# Mutations in a minibinder against a PPC domain-containing protein

The target was a PPC domain-containing protein from the Parcubacteria group.

Target sequence: MKLILKEGKKYVLRCERGEEVIEELKKFCQAKHIGTAFFSAIGAASEVELAHYDVDKKRYSNKIIRQKIEIDSLAGNIALLDGKLIVHAHGVFSDFSMQAQAGHVNRLIVAATCEIFLEFQKVKIFRQPDKETGLNLMK

Starting binder sequence: GKEEMDKFEKELKEIKKELKKVIASNDLSDETEFEFEVLLSMLMALIYKMEESEYRNTKFVKKLIKEALEARKIVKKELKKFQ

Predicted complex (target, then binder):
């Protein structure tokens, strides 16, 4: 992943072909000692793993799309859970017919580029398990 | 048992308060602050596990106590660097 620009608390980043966006964001934040941030991105991917959480059943259903797709929207945040950086991302992805699929993003492989704007904060936001939802919520 | 869990839960909450105070009251490098925030995140997760009633069998209680003692040791060691 390339650093394009740093201005104050803001980074502009670019993932390259073959890179996995979620993992590259974790590595970057670890190296920069960033524990709290938000980001948005657009680009093109060759693979995405989407998930949808059923709050009543407390289960994920997953879908893997392996084809050339547009990253029409990717948005998320970074927080700490049990000593680990968690990248929580949702996105919208379209195919050659311009039909879109959306969800929670577990994995995203770049086909050409992924252009990321990230802003970090000094205030630390932590996640903890929540009994009612079964999710790891921001505290 | 429950008495052992309650005792260590209170100790961990005290350590958590102390760690938050150190982070807030000191001019830490970005790296040191991040390390303390990572430790704080781990303490919060451990306290959550101790508050869950499903962690009541002796094996899990002993494991949680061991983790609590290790966490206390690590935090105490790191805090000494700022005396």
């Amino acid at each position: 992943m390339k650093l394009i620009l740093k201005e104050g608390k803001k980074y502009v980043l670019r993932c390259e072909r073959g890179e996995e966006v979620i993992e590259e964001l974790k590595k970057f934040c670890q190296a920069k000692h960033i524990g709290t941030a938000f980001f948005s991105a657009i680009g093109a991917a060759s693979e995405v793993e989407l998930a949808h959480y059923d709050v009543d059943k407390k289960r994920y259903s997953n879908k893997i799309i392996r084809q050339k797709i547009e990253i029409d929207s990717l948005a998320g945040n970074i927080a700490l859970l049990d000593g680990k950086l968690i990248v929580h991302a949702h996105g919208v992805f379209s195919d050659f017919s311009m039909q879109a699929q959306a969800g929670h993003v577990n994995r995203l492989i770049v086909a050409a580029t992924c252009e990321i704007f990230l802003e970090f904060q000094k205030v630390k936001i932590f996640r903890q398990p929540d009994k009612e939802t079964g999710l790891n919520l921001m505290k | 048992g429950k008495e052992e869990m309650d005792k260590f839960e209170k100790e961990l909450k005290e350590i958590k308060k102390e760690l938050k105070k150190v982070i807030a009251s000191n001019d830490l490098s970005d790296e040191t602050e991040f390390e303390f925030e990572v430790l704080l995140s781990m303490l919060m997760a451990l306290i959550y596990k101790m508050e869950e009633s499903e962690y009541r069998n002796t094996k899990f209680v002993k494991k949680l106590i061991k983790e609590a003692l290790e966490a206390r040791k690590i935090v105490k060691k790191e805090l000494k660097k700022f005396q």

None of these binders was made or assayed, so all structures and effects on binding are predictions.

## E37→L and M44→S

The variant combining E37→L and M44→S, both in helix 2 of the binder, was predicted to bind worse than the starting design, which remained the running best. Binder L37 lay against target K124 and F126, as the glutamate had. Binder M44 had packed against target F126 and Q128, with a backbone hydrogen bond to Q128, whereas serine only grazed Q128. The lost methionine packing was a plausible cause, although this pair did not separate the two mutations.

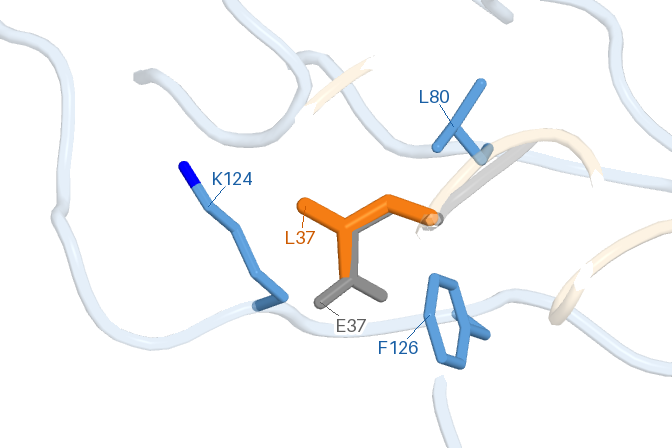
Binder E37→L beside target L80, K124 and F126, with the old side chain in gray, the new one in orange and target residues in blue. These views use one predicted model apiece and draw its polar contacts as dashes; some don't hold up in repeat predictions, and the text doesn't count them.

## D30→W

With D30→W in helix 2, the binder was predicted to bind far worse. The aspartate had made only glancing contact with target H33 and K122, and the tryptophan variant could not be placed reliably on the target. This edge of the interface may have had little room for a bulky indole, or may have favored a negative charge near the lysine.

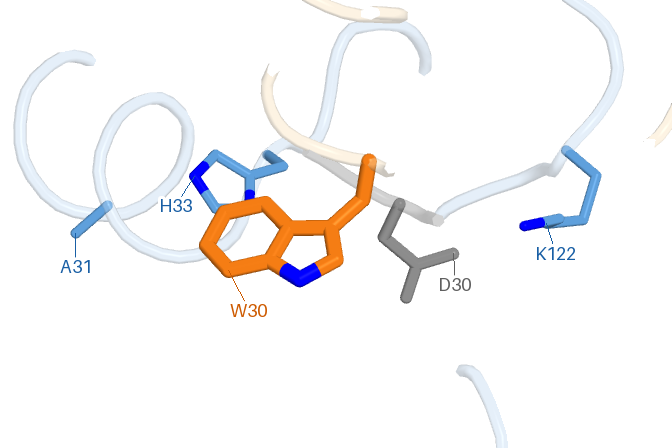
Binder D30→W, overlaid on the starting pose, with target A31, H33 and K122.

## L40→F

The helix 2 mutation L40→F gave a variant predicted to bind far worse than the running best. Leucine had rested against target F126, and no dependable complex was obtained with phenylalanine. Although two aromatic rings can pack favorably, the larger, more rigid side chain probably fitted this space poorly.

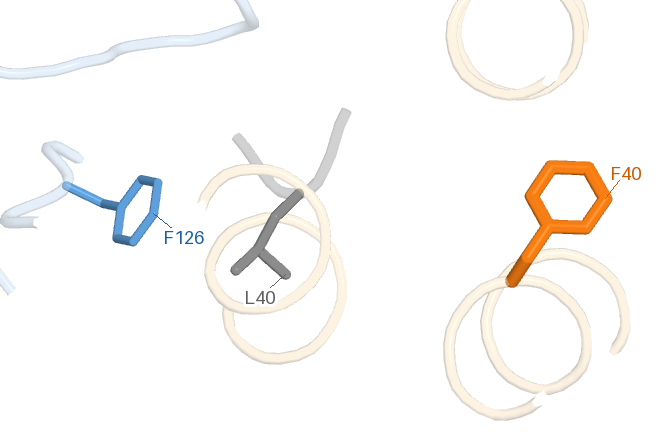
Binder L40→F, superimposed on the starting pose, next to target F126.

## E37→Q and Y48→V

Together, E37→Q and Y48→V in helix 2 made predicted binding far worse. In the running best, binder E37 contacted target K124 and F126, and binder Y48 lay against target P129. The variant's placement was uncertain. Glutamine removed a negative charge near a lysine, and valine removed an aromatic face of the kind that packs well against proline. Either loss could have contributed.

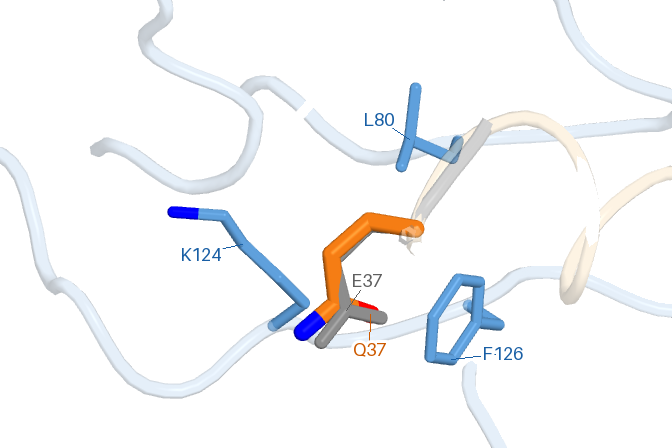
Binder E37→Q with target L80, K124 and F126.

## F34→L and S41→G

A variant carrying F34→L and S41→G in helix 2 was predicted to bind far worse, and its binding mode was unresolved. Binder F34 had nestled among target Q30, H33, I34, G35 and L85. Binder S41 had touched target L80 and F126 and hydrogen-bonded to the backbone of target D82 and G83. Leucine offered less surface, while glycine lacked the hydroxyl and tends to destabilize helices, so both were possible causes.

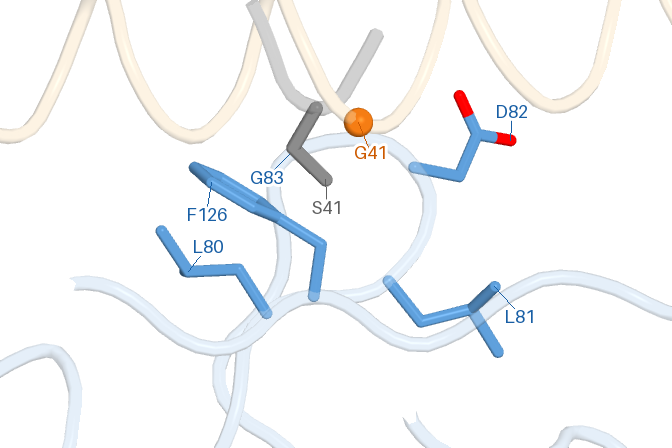
Binder S41→G, overlaid on the starting pose, with target L80, L81, D82, G83 and F126.

## E37→V and S41→Q

Combining E37→V with S41→Q, one helical turn apart, led to far worse predicted binding. No trustworthy arrangement of the complex emerged. Valine lacked the reach and charge of glutamate beside target K124 and F126. Glutamine could still form hydrogen bonds, but may have been too long to approach the backbone of target D82 and G83 as serine had.

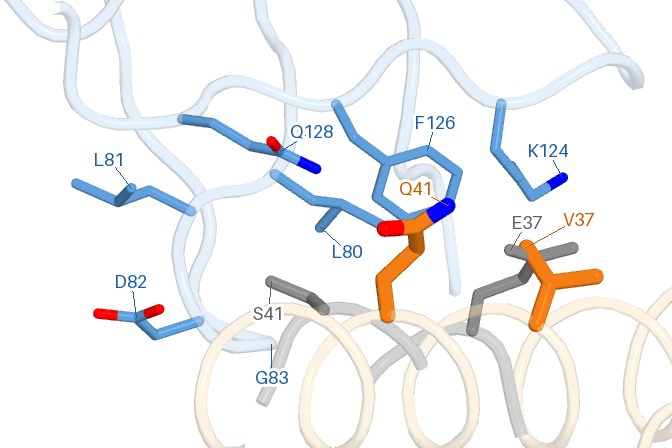
Binder S41→Q and E37→V with target L80, D82, G83, K124, F126 and Q128.

## M44→H

The M44→H variant was predicted to bind worse than the running best. Histidine packed against target Q128 and formed a hydrogen bond with it, but lost the methionine's contact with target F126. This suggested that a polar link to Q128 was a poor exchange for a flexible, nonpolar side chain spanning both residues of the target strand.

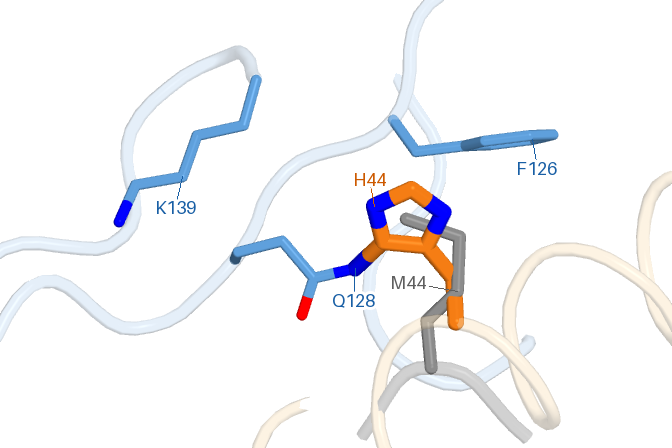
Binder M44→H with target F126, Q128 and K139.

## F34→L and M44→N

When F34→L was paired with M44→N, the binder was predicted to bind far worse. Its new contacts could not be assigned with confidence. The mutations shrank the side chain facing the target loop from H33 to G35 and put a short amide opposite target F126 and Q128. Nonpolar packing may have suffered at both sites, in unknown proportions.

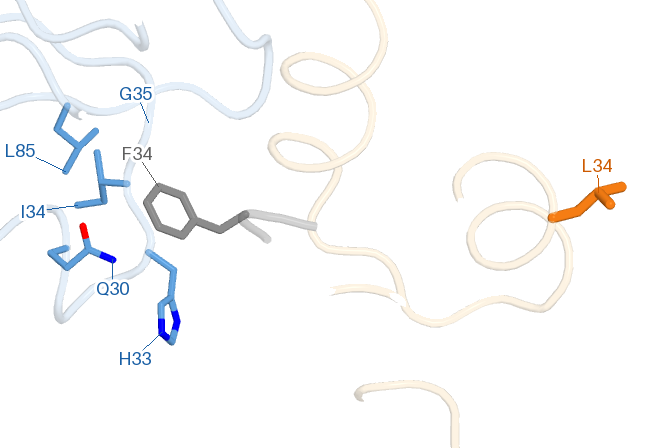
Binder F34→L, placed on the starting pose, with target Q30, H33, I34, G35 and L85.

## E37→D

On its own, E37→D was predicted to make the starting design bind far worse. Glutamate had reached target K124 and F126, whereas the aspartate variant had no well-defined position on the target. The charge was unchanged and the side chain was one methylene shorter. Reduced reach or aspartate's lower helix propensity may have mattered in this sequence, but the contacts did not establish a cause.

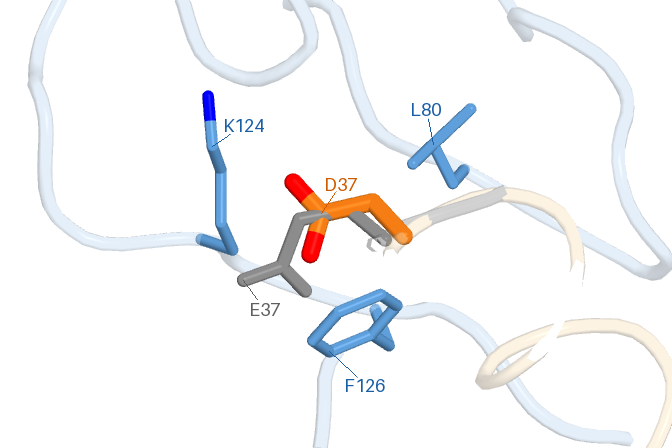
Binder E37→D, overlaid on the starting pose, with target L80, K124 and F126.

## M44→S

As a single mutation, M44→S yielded a variant predicted to bind worse. Serine merely brushed target F126 and Q128, where methionine had packed against both, and the backbone hydrogen bond to Q128 was lost. The mutation was therefore unfavorable even without E37→L. Like the histidine result, this pointed to a need for nonpolar bulk at binder position 44.

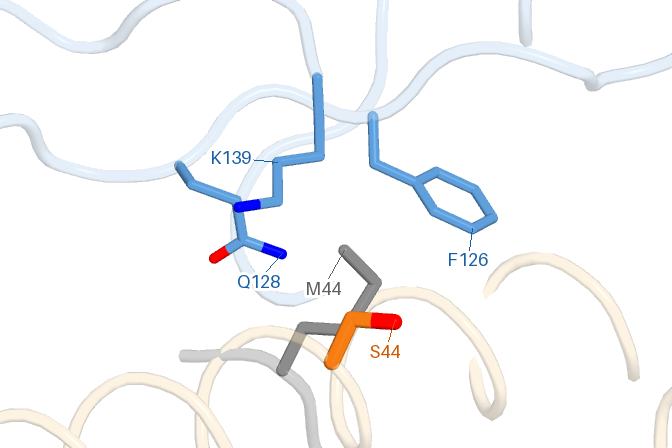
Binder M44→S with target F126, Q128 and K139.

## F34→Q

With F34→Q, predicted binding was far worse, and the complex could not be modelled reliably. The phenyl ring had covered a target patch comprising Q30, the H33–G35 loop and L85. A flexible, polar amide was probably a poor partner for this surface, particularly for the nonpolar I34 and L85 of the target.

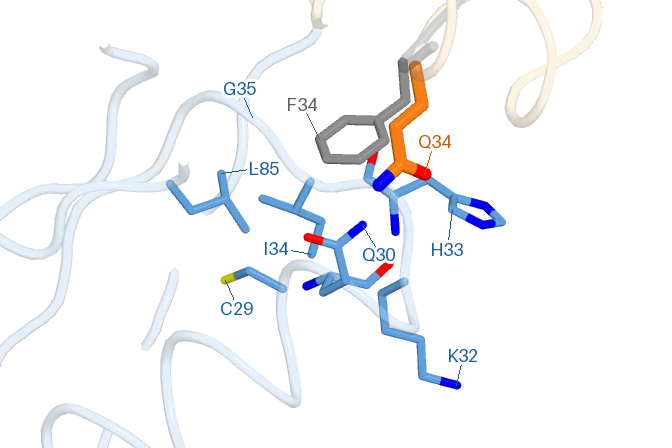
Binder F34→Q, superimposed on the starting pose, with target C29, Q30, K32, H33, I34, G35 and L85.

## F34→L and S41→R

The variant with F34→L and S41→R was predicted to bind far worse than the running best. Its orientation on the target was undetermined. Besides removing the ring at binder position 34, it placed a long, charged side chain where serine had met the backbone of target D82 and G83. Arginine might have paired with D82, but crowding or the missing ring could have outweighed any attraction.

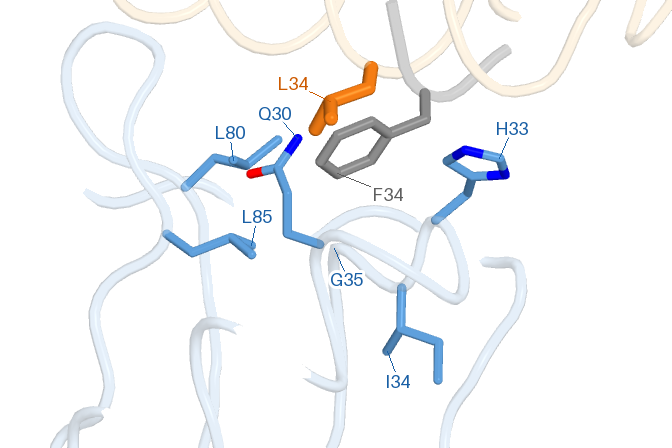
Binder F34→L from the double variant, overlaid on the starting pose, with target Q30, H33, I34, G35, L80 and L85.

## F34→L

With F34→L alone, the binder was predicted to bind far worse and had no reliable arrangement on the target. Hydrophobicity thus appeared insufficient at this position, and the target surface around H33, I34 and G35 seemed to favor a broad, flat ring. Because this mutation sufficed for a large loss, the double variants containing it said little about S41→G, M44→N or S41→R individually.

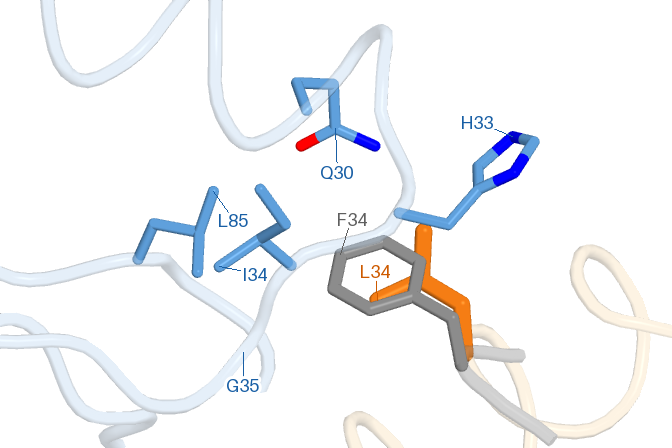
Binder F34→L alone, placed on the starting pose, with target Q30, H33, I34, G35 and L85.

## E37→W and S41→I

Pairing E37→W with S41→I in helix 2 produced a variant predicted to bind far worse, and where it sat on the target was unclear. Tryptophan replaced the acidic side chain beside target K124 and F126 with a large, neutral ring system. Isoleucine was bulkier than serine and had no hydroxyl to offer the backbone of target D82 and G83. Crowding or lost polar interactions at either position could have been responsible.

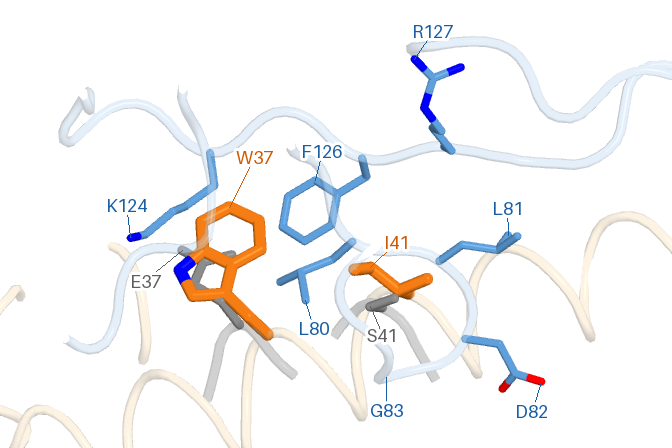
Binder S41→I and E37→W, overlaid on the starting pose, with target L80, L81, D82, G83, K124, F126 and R127.

## E31→K

The variant with E31→K in helix 2 was predicted to bind far better and became the running best. Lysine lay against target H33, just as glutamate had. Elsewhere, E11 in binder helix 1 came near target D82, a pairing of like charges that would ordinarily be unfavorable. These contacts did not explain the gain, although the charge reversal may have improved longer-range electrostatics. K31 was carried forward.

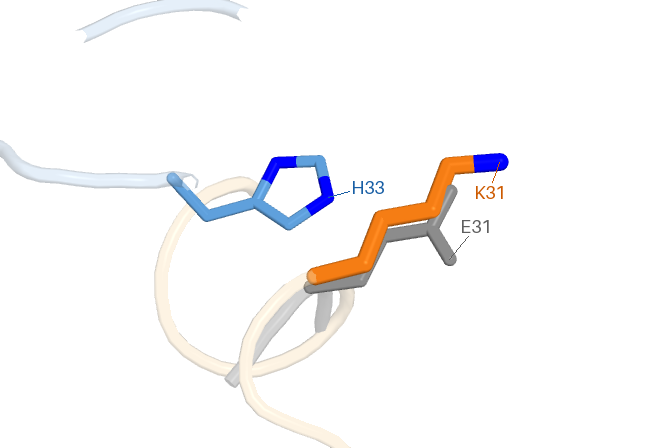
Binder E31→K beside target H33.

## E33→L and E52→D

Adding E33→L and E52→D to helix 2 gave a variant predicted to bind worse than the running best, and neither mutation was kept. Binder E33 had formed a salt bridge with target K122, whereas leucine found no lasting partner. Binder D52 preserved the glutamate's salt bridge with target K131. Contacts of binder E37 with target F126 and of binder M42 with target G83 also disappeared. The missing K122 bridge offered the simplest explanation, though an effect of shortening residue 52 was not excluded.

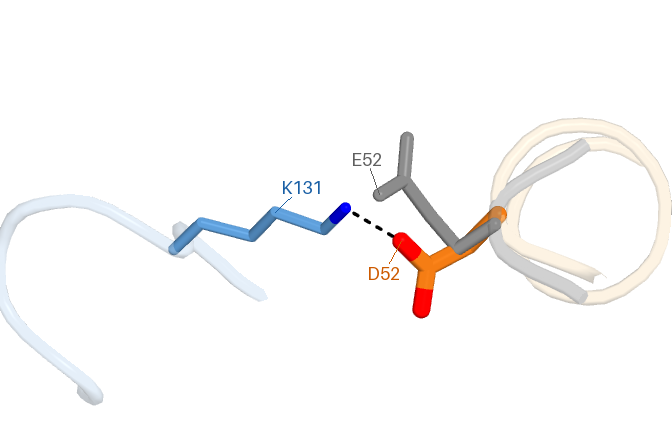
Binder E52→D beside target K131.

## E37→D and A45→T

With E37→D and A45→T in helix 2, the binder was predicted to bind better, and this variant became the running best. Binder D37 retained the salt bridge that E37 made with target K124 in the K31 design, but no longer reached target F126. Binder T45 kept the alanine's contact with target D82 and added a hydrogen bond to its backbone. Binder M42 lost its packing against target G83.

E37→D alone had been strongly unfavorable in the starting design. The threonine hydrogen bond may have offset that cost, or K31 may have made aspartate acceptable, so neither new mutation could be credited separately. Both were carried forward.

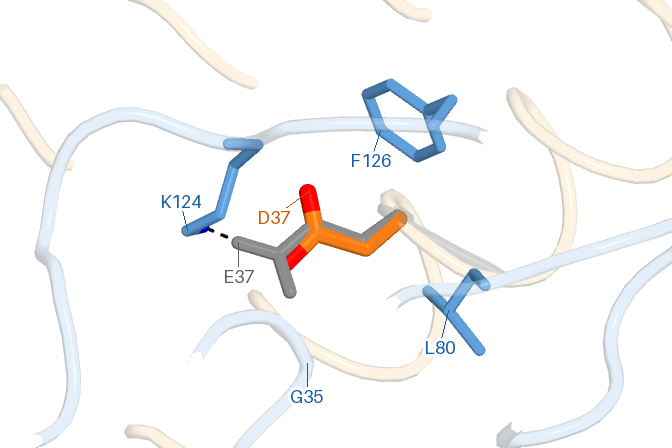
Binder E37→D with target G35, L80, K124 and F126.

## M42→Q and Q83→D

The combination of M42→Q in helix 2 and Q83→D at the binder's C terminus left predicted binding essentially unchanged, and it was not retained. Binder Q42 packed against target G83, where methionine had only skimmed the loop. Binder D83 lightly touched target K122, whereas the glutamine had lacked a stable contact, and binder F82 gained a backbone hydrogen bond to the same lysine. These added contacts apparently brought little net benefit.

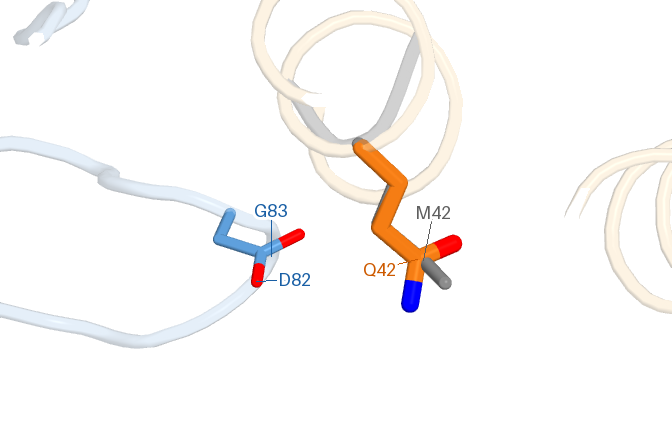
Binder M42→Q with target D82 and G83.

## D37→Y

The D37→Y variant was predicted to bind far worse than the running best. Tyrosine packed against target K124 and F126 but gave up the salt bridge to K124. Elsewhere, binder M42 regained contact with target G83, binder Y48 hydrogen-bonded to the backbone of target K131, and binder E11 was no longer close to target D82. Despite these seemingly helpful changes the loss was large, suggesting that a compact acidic residue suited this site better than a bulky aromatic one.

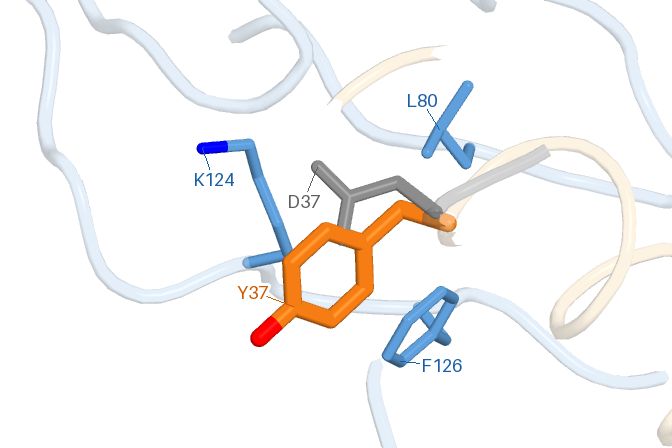
Binder D37→Y with target L80, K124 and F126.

## The design with E31→K, E37→D and A45→T

The best design overall carried E31→K, E37→D and A45→T. It was predicted to bind far better than the starting design, and its interface was modelled with confidence.

Final binder sequence: GKEEMDKFEKELKEIKKELKKVIASNDLSDKTEFEFDVLLSMLMTLIYKMEESEYRNTKFVKKLIKEALEARKIVKKELKKFQ

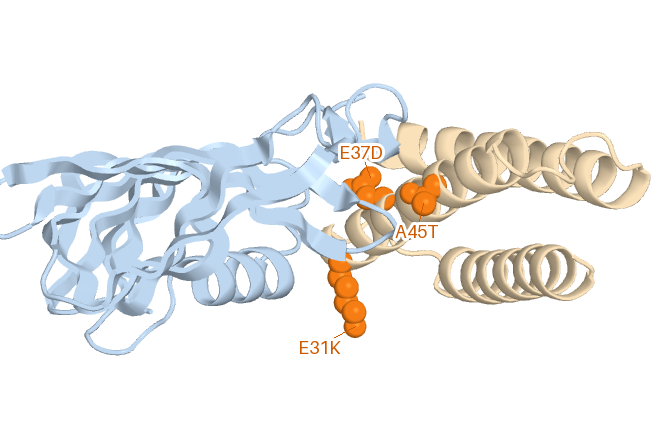
The final complex, with the target in pale blue, the binder in pale orange and side chains that differ from the start as orange spheres.

The predictions favored a binder whose helix 2 presented closely fitted nonpolar side chains: phenylalanine at 34 against target Q30, H33–G35 and L85, leucine at 40 against target F126, and methionine at 44 across target F126 and Q128. Small hydroxyl-bearing residues, binder S41 and T45, hydrogen-bonded to the backbone of the target D82–G83 loop, and binder Y48 covered target P129, although none of these three positions was varied alone.

Around this core, the predictions favored charged residues. Lysine at binder position 31 gave the clearest gain, for reasons the contacts left open. In the best design, binder E33 formed salt bridges with target K122 and K124, binder D37 with target K124, binder K49 with target D82, and binder E52 with target K131. An acidic residue was preferred at position 37, with aspartate faring well only alongside K31 and T45.

The predictions argued against leucine or glutamine at binder position 34, polar replacements for methionine at 44, and large aromatic side chains at 30, 37 or 40. Less certainly, because the evidence came from paired mutations, they also argued against giving up binder E33, S41 or Y48.